The target was small ribosomal subunit protein bS6 from Spirochaeta thermophila.

Target sequence: MTSLAISLKMVRQAEKRRKTVRTYELVCVFRSEQELYAQGKQKTVEVLSKHEAQIQKEEDMGERQLAYQIKKQTRGHYYVWVFNAKPEIISKLEHDLKYIPEVLRFLVTRVDTK

Starting minibinder sequence: QELDEEERNYLLSLLQIIYDAGKSRKAGDDSEFFENFRETVIEILEKYPSLKEYAEEAKKFNDVKDFLEWLEELMKKLQ

Folding the sequences together gives this model.
Amino acid sequence: MTSLAISLKMVRQAEKRRKTVRTYELVCVFRSEQELYAQGKQKTVEVLSKHEAQIQKEEDMGERQLAYQIKKQTRGHYYVWVFNAKPEIISKLEHDLKYIPEVLRFLVTRVDTK
Amino acid sequence: QELDEEERNYLLSLLQIIYDAGKSRKAGDDSEFFENFRETVIEILEKYPSLKEYAEEAKKFNDVKDFLEWLEELMKKLQ
């Protein structure tokens, strides 16, 4: 197999993996003030919907003291979504989440079925 | 490449999210959430060349309690 043929095979495999639906977990830390928490949650759901992420599970982890300040906040409200989506949309989803002021931090992780 | 203050604070905030999520999850399926959190920490640490040795350390944990203790100590070291 030539070096070009190997490279093309790797590109095609990468494209296929990006289009296969995967399960992800989004952990958000919202502003803890009730109205801001509610607004942040709603805006996050809108971002998930915009990118056709299909929510499977939700978990309200509650308000917590932050060990390290985030955007000068000492408390945050943690919330988790488990959702299905194509990998190709994850960077777009993260881009949109970055601009939600009520989201202090977020983290998207992939969750594989065993 | 060494972390500047902004990168370190950002990294610490991400590790804090994982630590808090890991500690507050109900028991029952420790292997599933442990594996996800460990892999996530590995991926985060691998983005920083100076922290790749910690990423290799993270790969060796098989117990969620030991992993979370290690993660807590790592966050202290990075302060």
């Amino acid at each position: 197999m030539t070096s070009l043929a190997i490279s093309l095979k790797m590109v095609r495999q990468a494209e296929k993996r990006r289009k296969t639906v995967r399960t992800y977990e989004l952990v958000c830390v919202f502003r803890s003030e009730q109205e801001l928490y509610a607004q942040g949650k709603q805006k996050t759901v809108e971002v998930l919907s915009k990118h056709e992420a299909q929510i499977q599970k939700e978990e309200d982890m509650g308000e917590r003291q932050l060990a390290y300040q985030i955007k000068k906040q000492t408390r945050g409200h943690y919330y988790v979504w488990v959702f299905n989506a194509k990998p190709e949309i994850i960077s777009k989803l993260e881009h949109d989440l970055k601009y939600i002021p009520e989201v202090l931090r977020f983290l998207v992780t992939r969750v594989d079925t065993k | 490449q060494e972390l500047d203050e902004e990168e370190r604070n950002y990294l610490l905030s991400l590790l804090q999210i994982i630590y808090d999520a890991g500690k507050s999850r109900k028991a029952g399926d420790d292997s599933e959430f442990f594996e996800n959190f460990r892999e996530t920490v590995i991926e985060i640490l691998e983005k920083y060349p100076s922290l790749k040795e910690y990423a290799e350390e993270a790969k060796k944990f098989n117990d969620v309690k030991d992993f979370l203790e290690w993660l807590e100590e790592l966050m202290k070291k990075l302060q």

All structures and binding effects described here were computed, and none was measured.

Round 1 changed binder Tyr10 to Arg and Phe37 to Met. Tyr10, in helix 1, lay against target Arg105, and Phe37, in helix 2, grazed target Glu25. In the prediction, the pair appeared to compromise binding severely. The variant could not be placed reliably. Two arginines may have repelled each other, but neither mutation was tested alone.

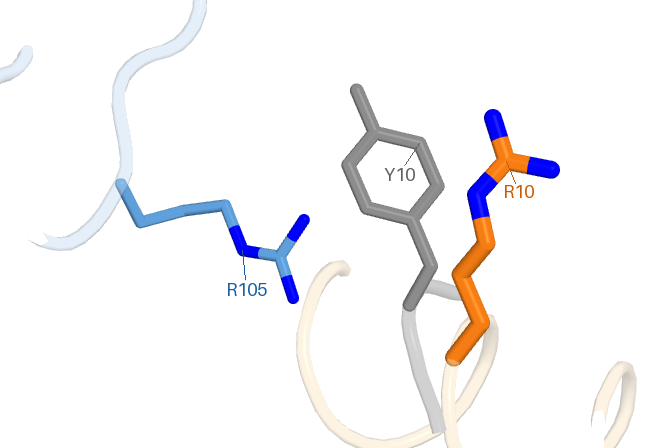
Tyr10 to Arg near target Arg105, with the old side chain gray, the new one orange and the target blue. Each close-up shows one of several predicted models, with close polar atoms joined by dashes; only those that persist from model to model count as bonds in the text.

Round 2 changed Tyr10 to Met and Arg25 to His, replacing the ring beside target Arg105 and a loop residue salt-bridged to target Glu25. Modelling placed the variant far below the running best, still the starting design. Its pose was uncertain. Histidine, shorter and mostly uncharged, would probably have sustained the bridge poorly.

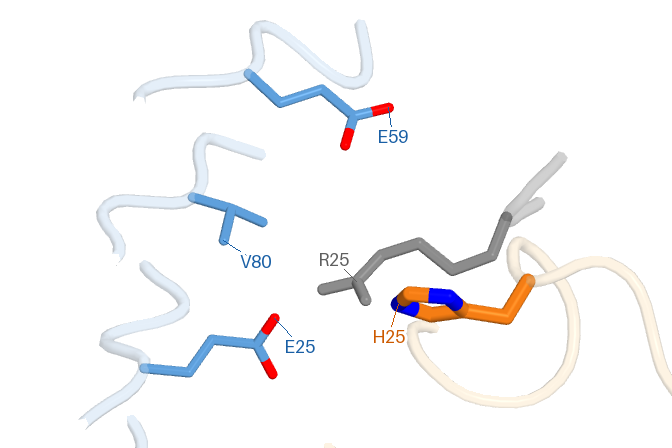
Arg25 to His, with target Glu25, Glu59 and Val80.

Round 3 changed Gln16 to Thr and Ile17 to Thr in helix 1. Gln16 touched target Ala67, while Ile17 sat against target Val27, Val29, Arg105 and Leu107. Predicted binding trailed that of the running best by a wide margin. No dependable complex emerged, perhaps partly because small, polar threonine could not cover that largely hydrophobic sheet surface.

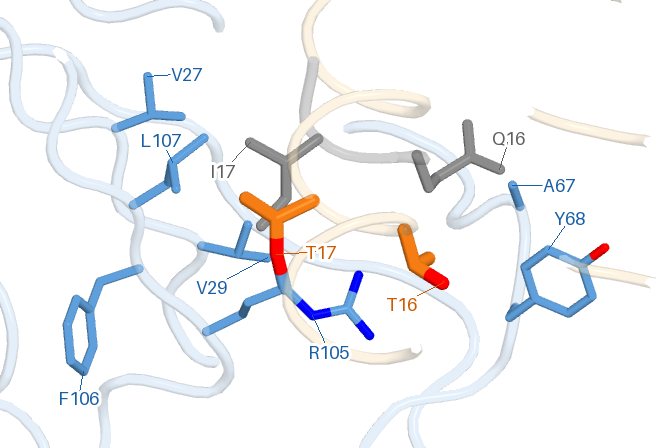
Gln16 to Thr and Ile17 to Thr, with target Val27, Val29, Ala67, Arg105 and Leu107.

Round 4 changed Leu12 to Ile and Phe37 to Tyr. Leu12, in helix 1, rested on target Tyr68, and Phe37 only brushed target Glu25. Relative to the running best, the pair made the modelled interaction stronger, and both mutations were kept. Ile12 retained its contact, while Tyr37 hydrogen-bonded to target Glu25 and reached target Thr109. Binder Asn9 also met target Tyr68. The added hydroxyl was a plausible contributor, though its effect was not isolated.

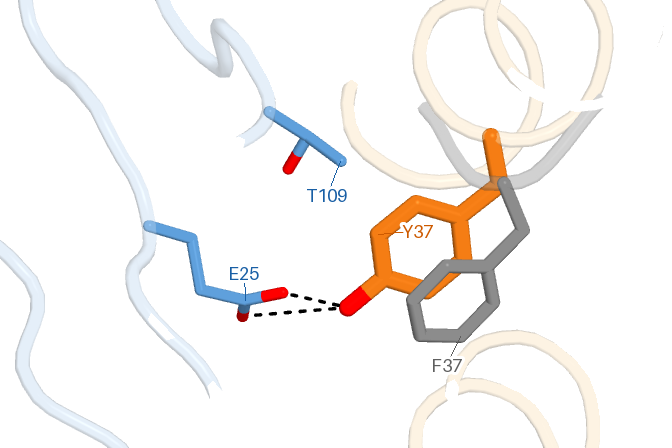
Phe37 to Tyr, with target Glu25 and Thr109.

Round 5 changed Phe33 to Tyr at a helix 2 position with no lasting target contact. Predicted affinity was essentially unaltered, and Phe33 stayed. The tyrosine skimmed target Glu25 and Lys57, apparently too lightly to matter.

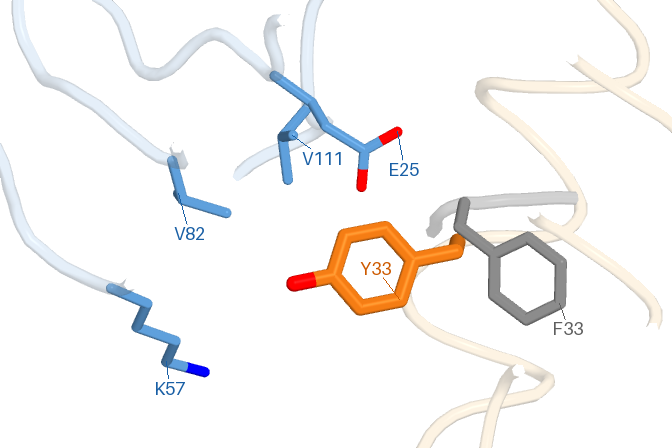
Phe33 to Tyr, with target Glu25, Lys57, Val82 and Val111.

Round 6 changed Tyr10 to Arg and Arg25 to Ala, at the contacts with target Arg105 and Glu25 respectively. The mutations appeared to compromise computed binding heavily. No trustworthy pose was found. Alanine could not form the salt bridge, and charge repulsion at position 10 was again possible.

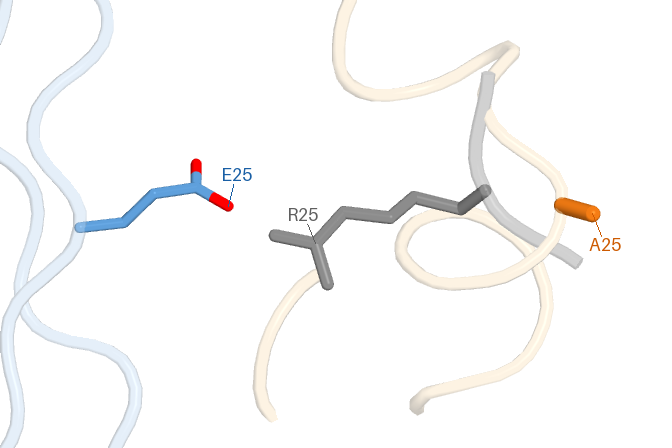
Arg25 to Ala, laid onto the earlier design's pose, with target Glu25.

Round 7 changed Thr40 to Lys in helix 2, where threonine touched target Leu107 and Thr109. The prediction placed it far above the running best, and it was carried forward. Lysine kept both contacts and added a hydrogen bond to the backbone of target Val108. Its long carbon chain probably lay across the strand and delivered the amine to a carbonyl beyond threonine's reach.

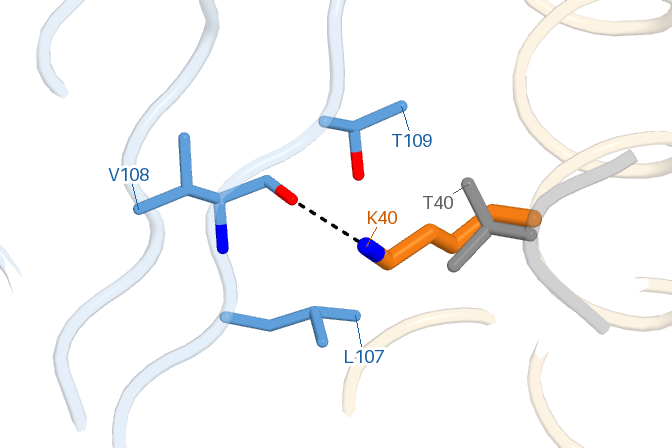
Thr40 to Lys, with target Leu107, Val108 and Thr109.

Round 8 changed Asn9 to Met and Asp20 to Leu in helix 1. Asn9 touched target Tyr68, while Asp20 contacted target Arg64 and hydrogen-bonded to target Tyr78. Predicted binding resembled that of the running best, and neither was kept. Met9 and Leu20 stayed against their respective tyrosines. The bond to target Tyr78 disappeared, possibly offset by a new one from binder Arg8 to target Tyr68.

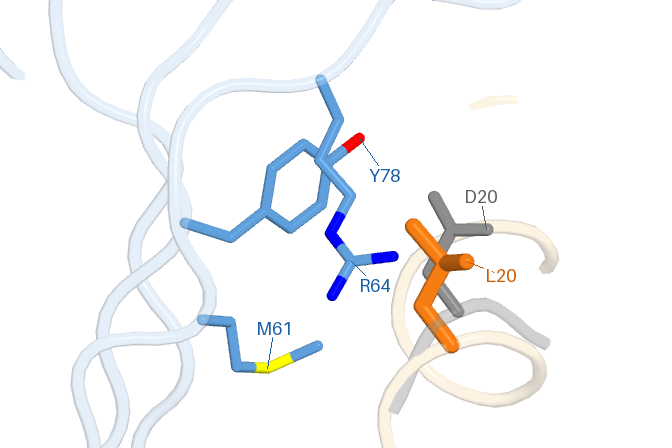
Asp20 to Leu, with target Met61, Arg64 and Tyr78.

Round 9 changed Ile18 to Pro and Arg25 to Phe. Ile18 leaned on target Leu107, and Arg25 paired with target Glu25. Together they made the modelled interaction much weaker. Pro18 still reached the leucine, but Phe25 found no stable partner. Both the missing salt bridge and proline's disruption of helix 1 could have contributed.

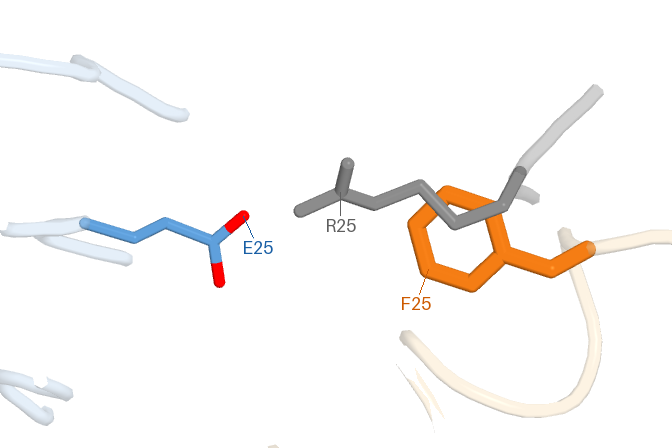
Arg25 to Phe, with target Glu25.

Round 10 changed only Tyr10 to Leu, beside target Arg105. Predicted affinity was badly compromised. Leucine still touched the arginine, suggesting that contact alone was insufficient and that an aromatic ring suited the flat, positive guanidinium group better.

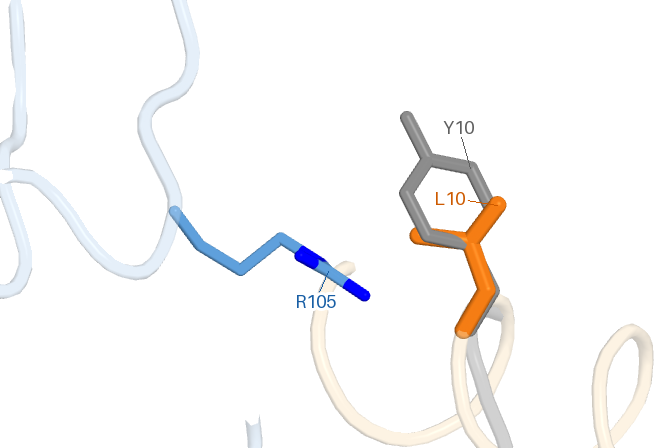
Tyr10 to Leu, with target Arg105.

Round 11 changed Ile12 to Val and Ile44 to Ser. Ile12 lay on target Tyr68, and Ile44, in helix 2, just reached target Leu107. In the model, the pair appeared to weaken binding greatly. Val12 kept its contact, Ser44 had none, and binder Ile17 drew away from target Phe106. Removing hydrophobic bulk may have loosened the interface or the binder's own core.

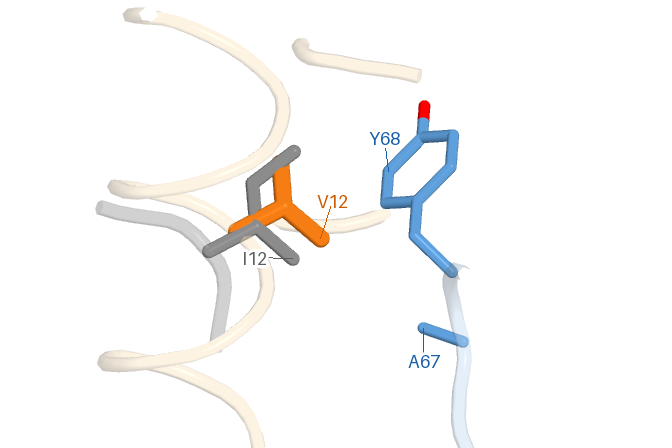
Ile12 to Val, with target Ala67 and Tyr68.

Round 12 changed Glu35 to Asn in helix 2, where glutamate formed a salt bridge with target Lys114. Modelling placed it about level with the running best, which stood. The bridge was gone, so this pairing with the target's probably mobile chain end seemed to be worth little.

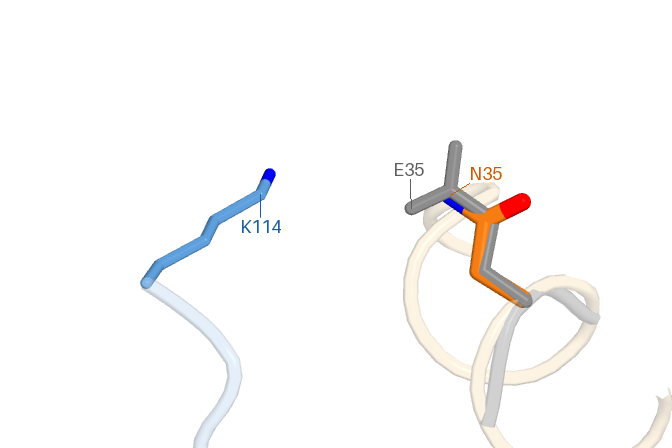
Glu35 to Asn, with target Lys114.

Round 13 changed Leu14 to Glu in helix 1, where leucine lightly touched target Phe106 and Leu107. Predicted binding fell far behind that of the running best. Glu14 grazed only Leu107, and binder Gln16 lost its hydrogen bonds to the backbone of target Gln65 and Ala67. A charge in hydrophobic surroundings may have shifted the helix.

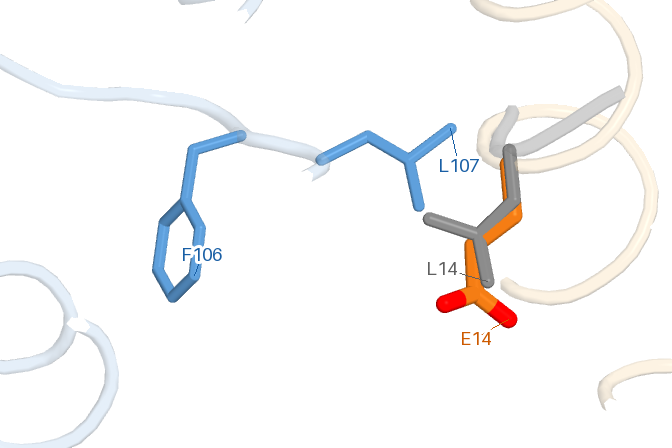
Leu14 to Glu, with target Phe106 and Leu107.

Round 14 changed Glu32 to Asp and Asn36 to Ala in helix 2. Glu32 skimmed target Lys114, and Asn36 sat against target Val111. The pair made the computed interaction stronger and joined the running best. Asp32 brushed target Val111 and Thr113, while Ala36 kept the valine contact. The contacts did not explain the gain, although alanine favors helices and suits a nonpolar neighbor.

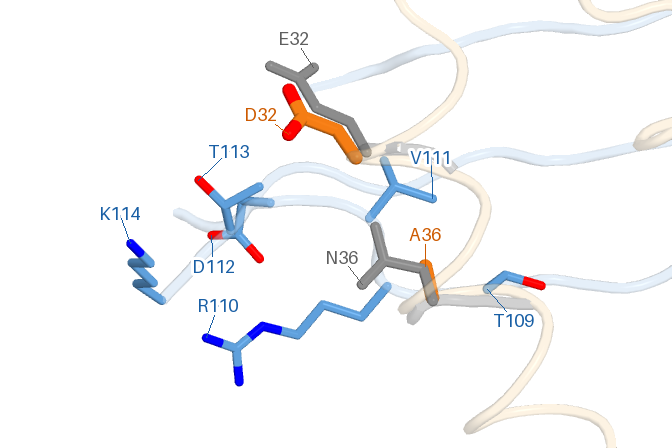
Glu32 to Asp and Asn36 to Ala, with target Val111, Thr113 and Lys114.

Round 15 changed Gln16 to Leu. Glutamine lay along target Leu66 and Ala67 and hydrogen-bonded to the backbone of target Gln65 and Ala67. Expected affinity was sharply reduced. Leucine retained only a nonpolar contact with Ala67, so the loss of the amide's bonds to this loop was the likely cause.

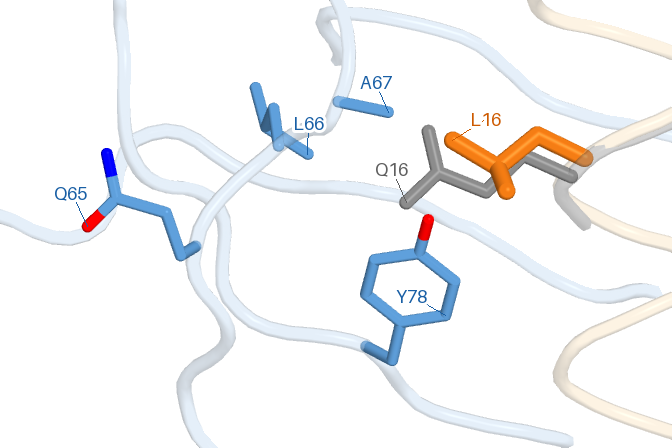
Gln16 to Leu, with target Gln65, Leu66, Ala67 and Tyr78.

Round 16 changed Lys40 to Phe. Lysine spanned target Leu107 and Thr109 and bonded to the backbone of target Val108. The mutation appeared to compromise predicted binding severely. Phenylalanine touched the same side chains without the hydrogen bond, and binder Gln16 lost part of its hold on the target loop. This supported the idea that lysine's amine mattered more than its size.

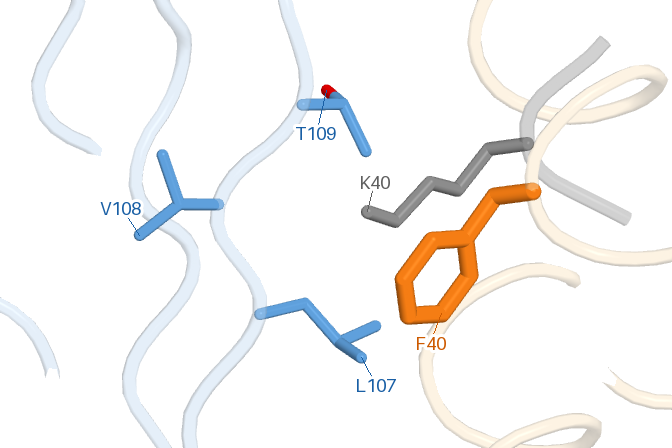
Lys40 to Phe, with target Leu107, Val108 and Thr109.

Round 17 changed Asn9 to Gly, where asparagine rested against target Tyr68. The prediction placed it above the running best, and it was kept. Glycine hardly touched the tyrosine, but binder Ile12, Ser13 and Leu14 gained contacts with target Ala67, Ile70 and Arg105 respectively, while Ser13 stopped packing against that arginine. Removing the side chain may have let helix 1 settle closer.

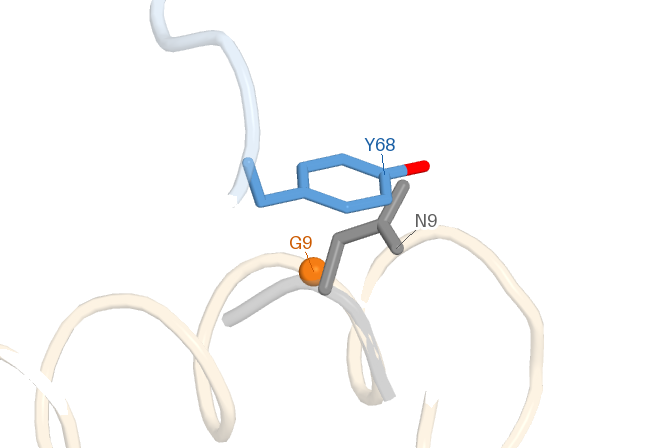
Asn9 to Gly, with target Tyr68.

Round 18 tried Tyr10 to Leu in this new background, where tyrosine still lay against target Arg105. Predicted binding trailed that of the running best. Leucine kept the contact, but binder Leu14 and Ile17 lost theirs with the same arginine, again suggesting a preference for the ring.

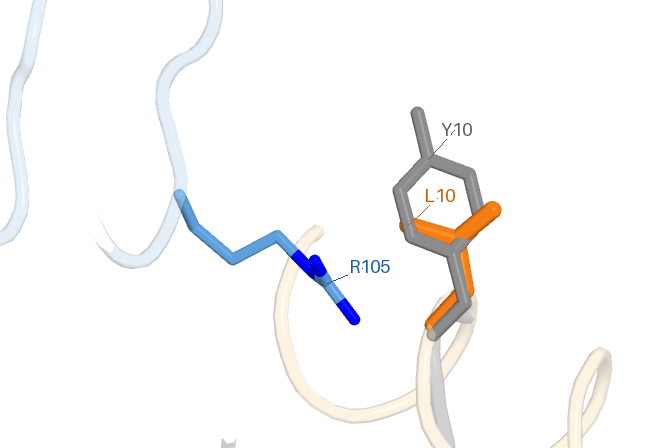
Tyr10 to Leu, beside target Arg105.

The best design overall came from round 17 and was predicted to bind far better than the start, with a confidently modelled interface. It carried Asn9 to Gly, Leu12 to Ile, Glu32 to Asp, Asn36 to Ala, Phe37 to Tyr and Thr40 to Lys.

Final sequence: QELDEEERGYLISLLQIIYDAGKSRKAGDDSDFFEAYREKVIEILEKYPSLKEYAEEAKKFNDVKDFLEWLEELMKKLQ

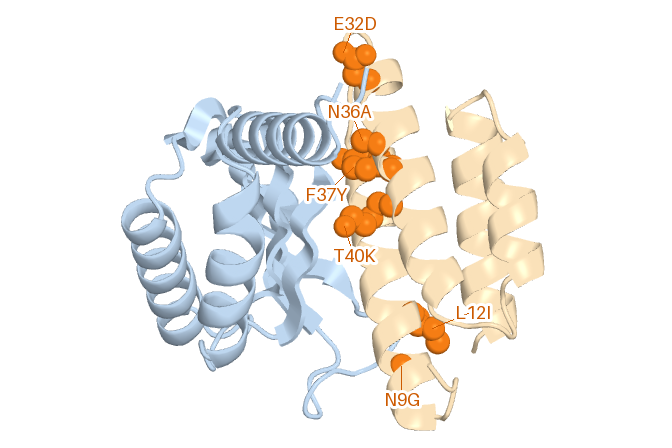
The final complex, with the target pale blue, the binder pale orange and side chains that differ from the start as orange spheres.

The predictions favored a binder that covered the target's hydrophobic sheet and hydrogen-bonded to nearby backbone. Single mutations supported Lys40 for the backbone of target Val108, Gln16 for that of target Gln65 and Ala67, aromatic Tyr10 against target Arg105, nonpolar Leu14, and glycine at position 9. Paired mutations gave less direct support to binder Ile17 and Ile18 around target Leu107, hydrophobic bulk at positions 12 and 44, Asp32 with Ala36 near the target's tail, and Arg25 and Tyr37 as partners for target Glu25. The predictions disfavored nonpolar replacements for the two backbone-binding side chains, loss of the ring at position 10 and a negative charge at position 14, along with every variant that removed Arg25, including the one with proline in helix 1.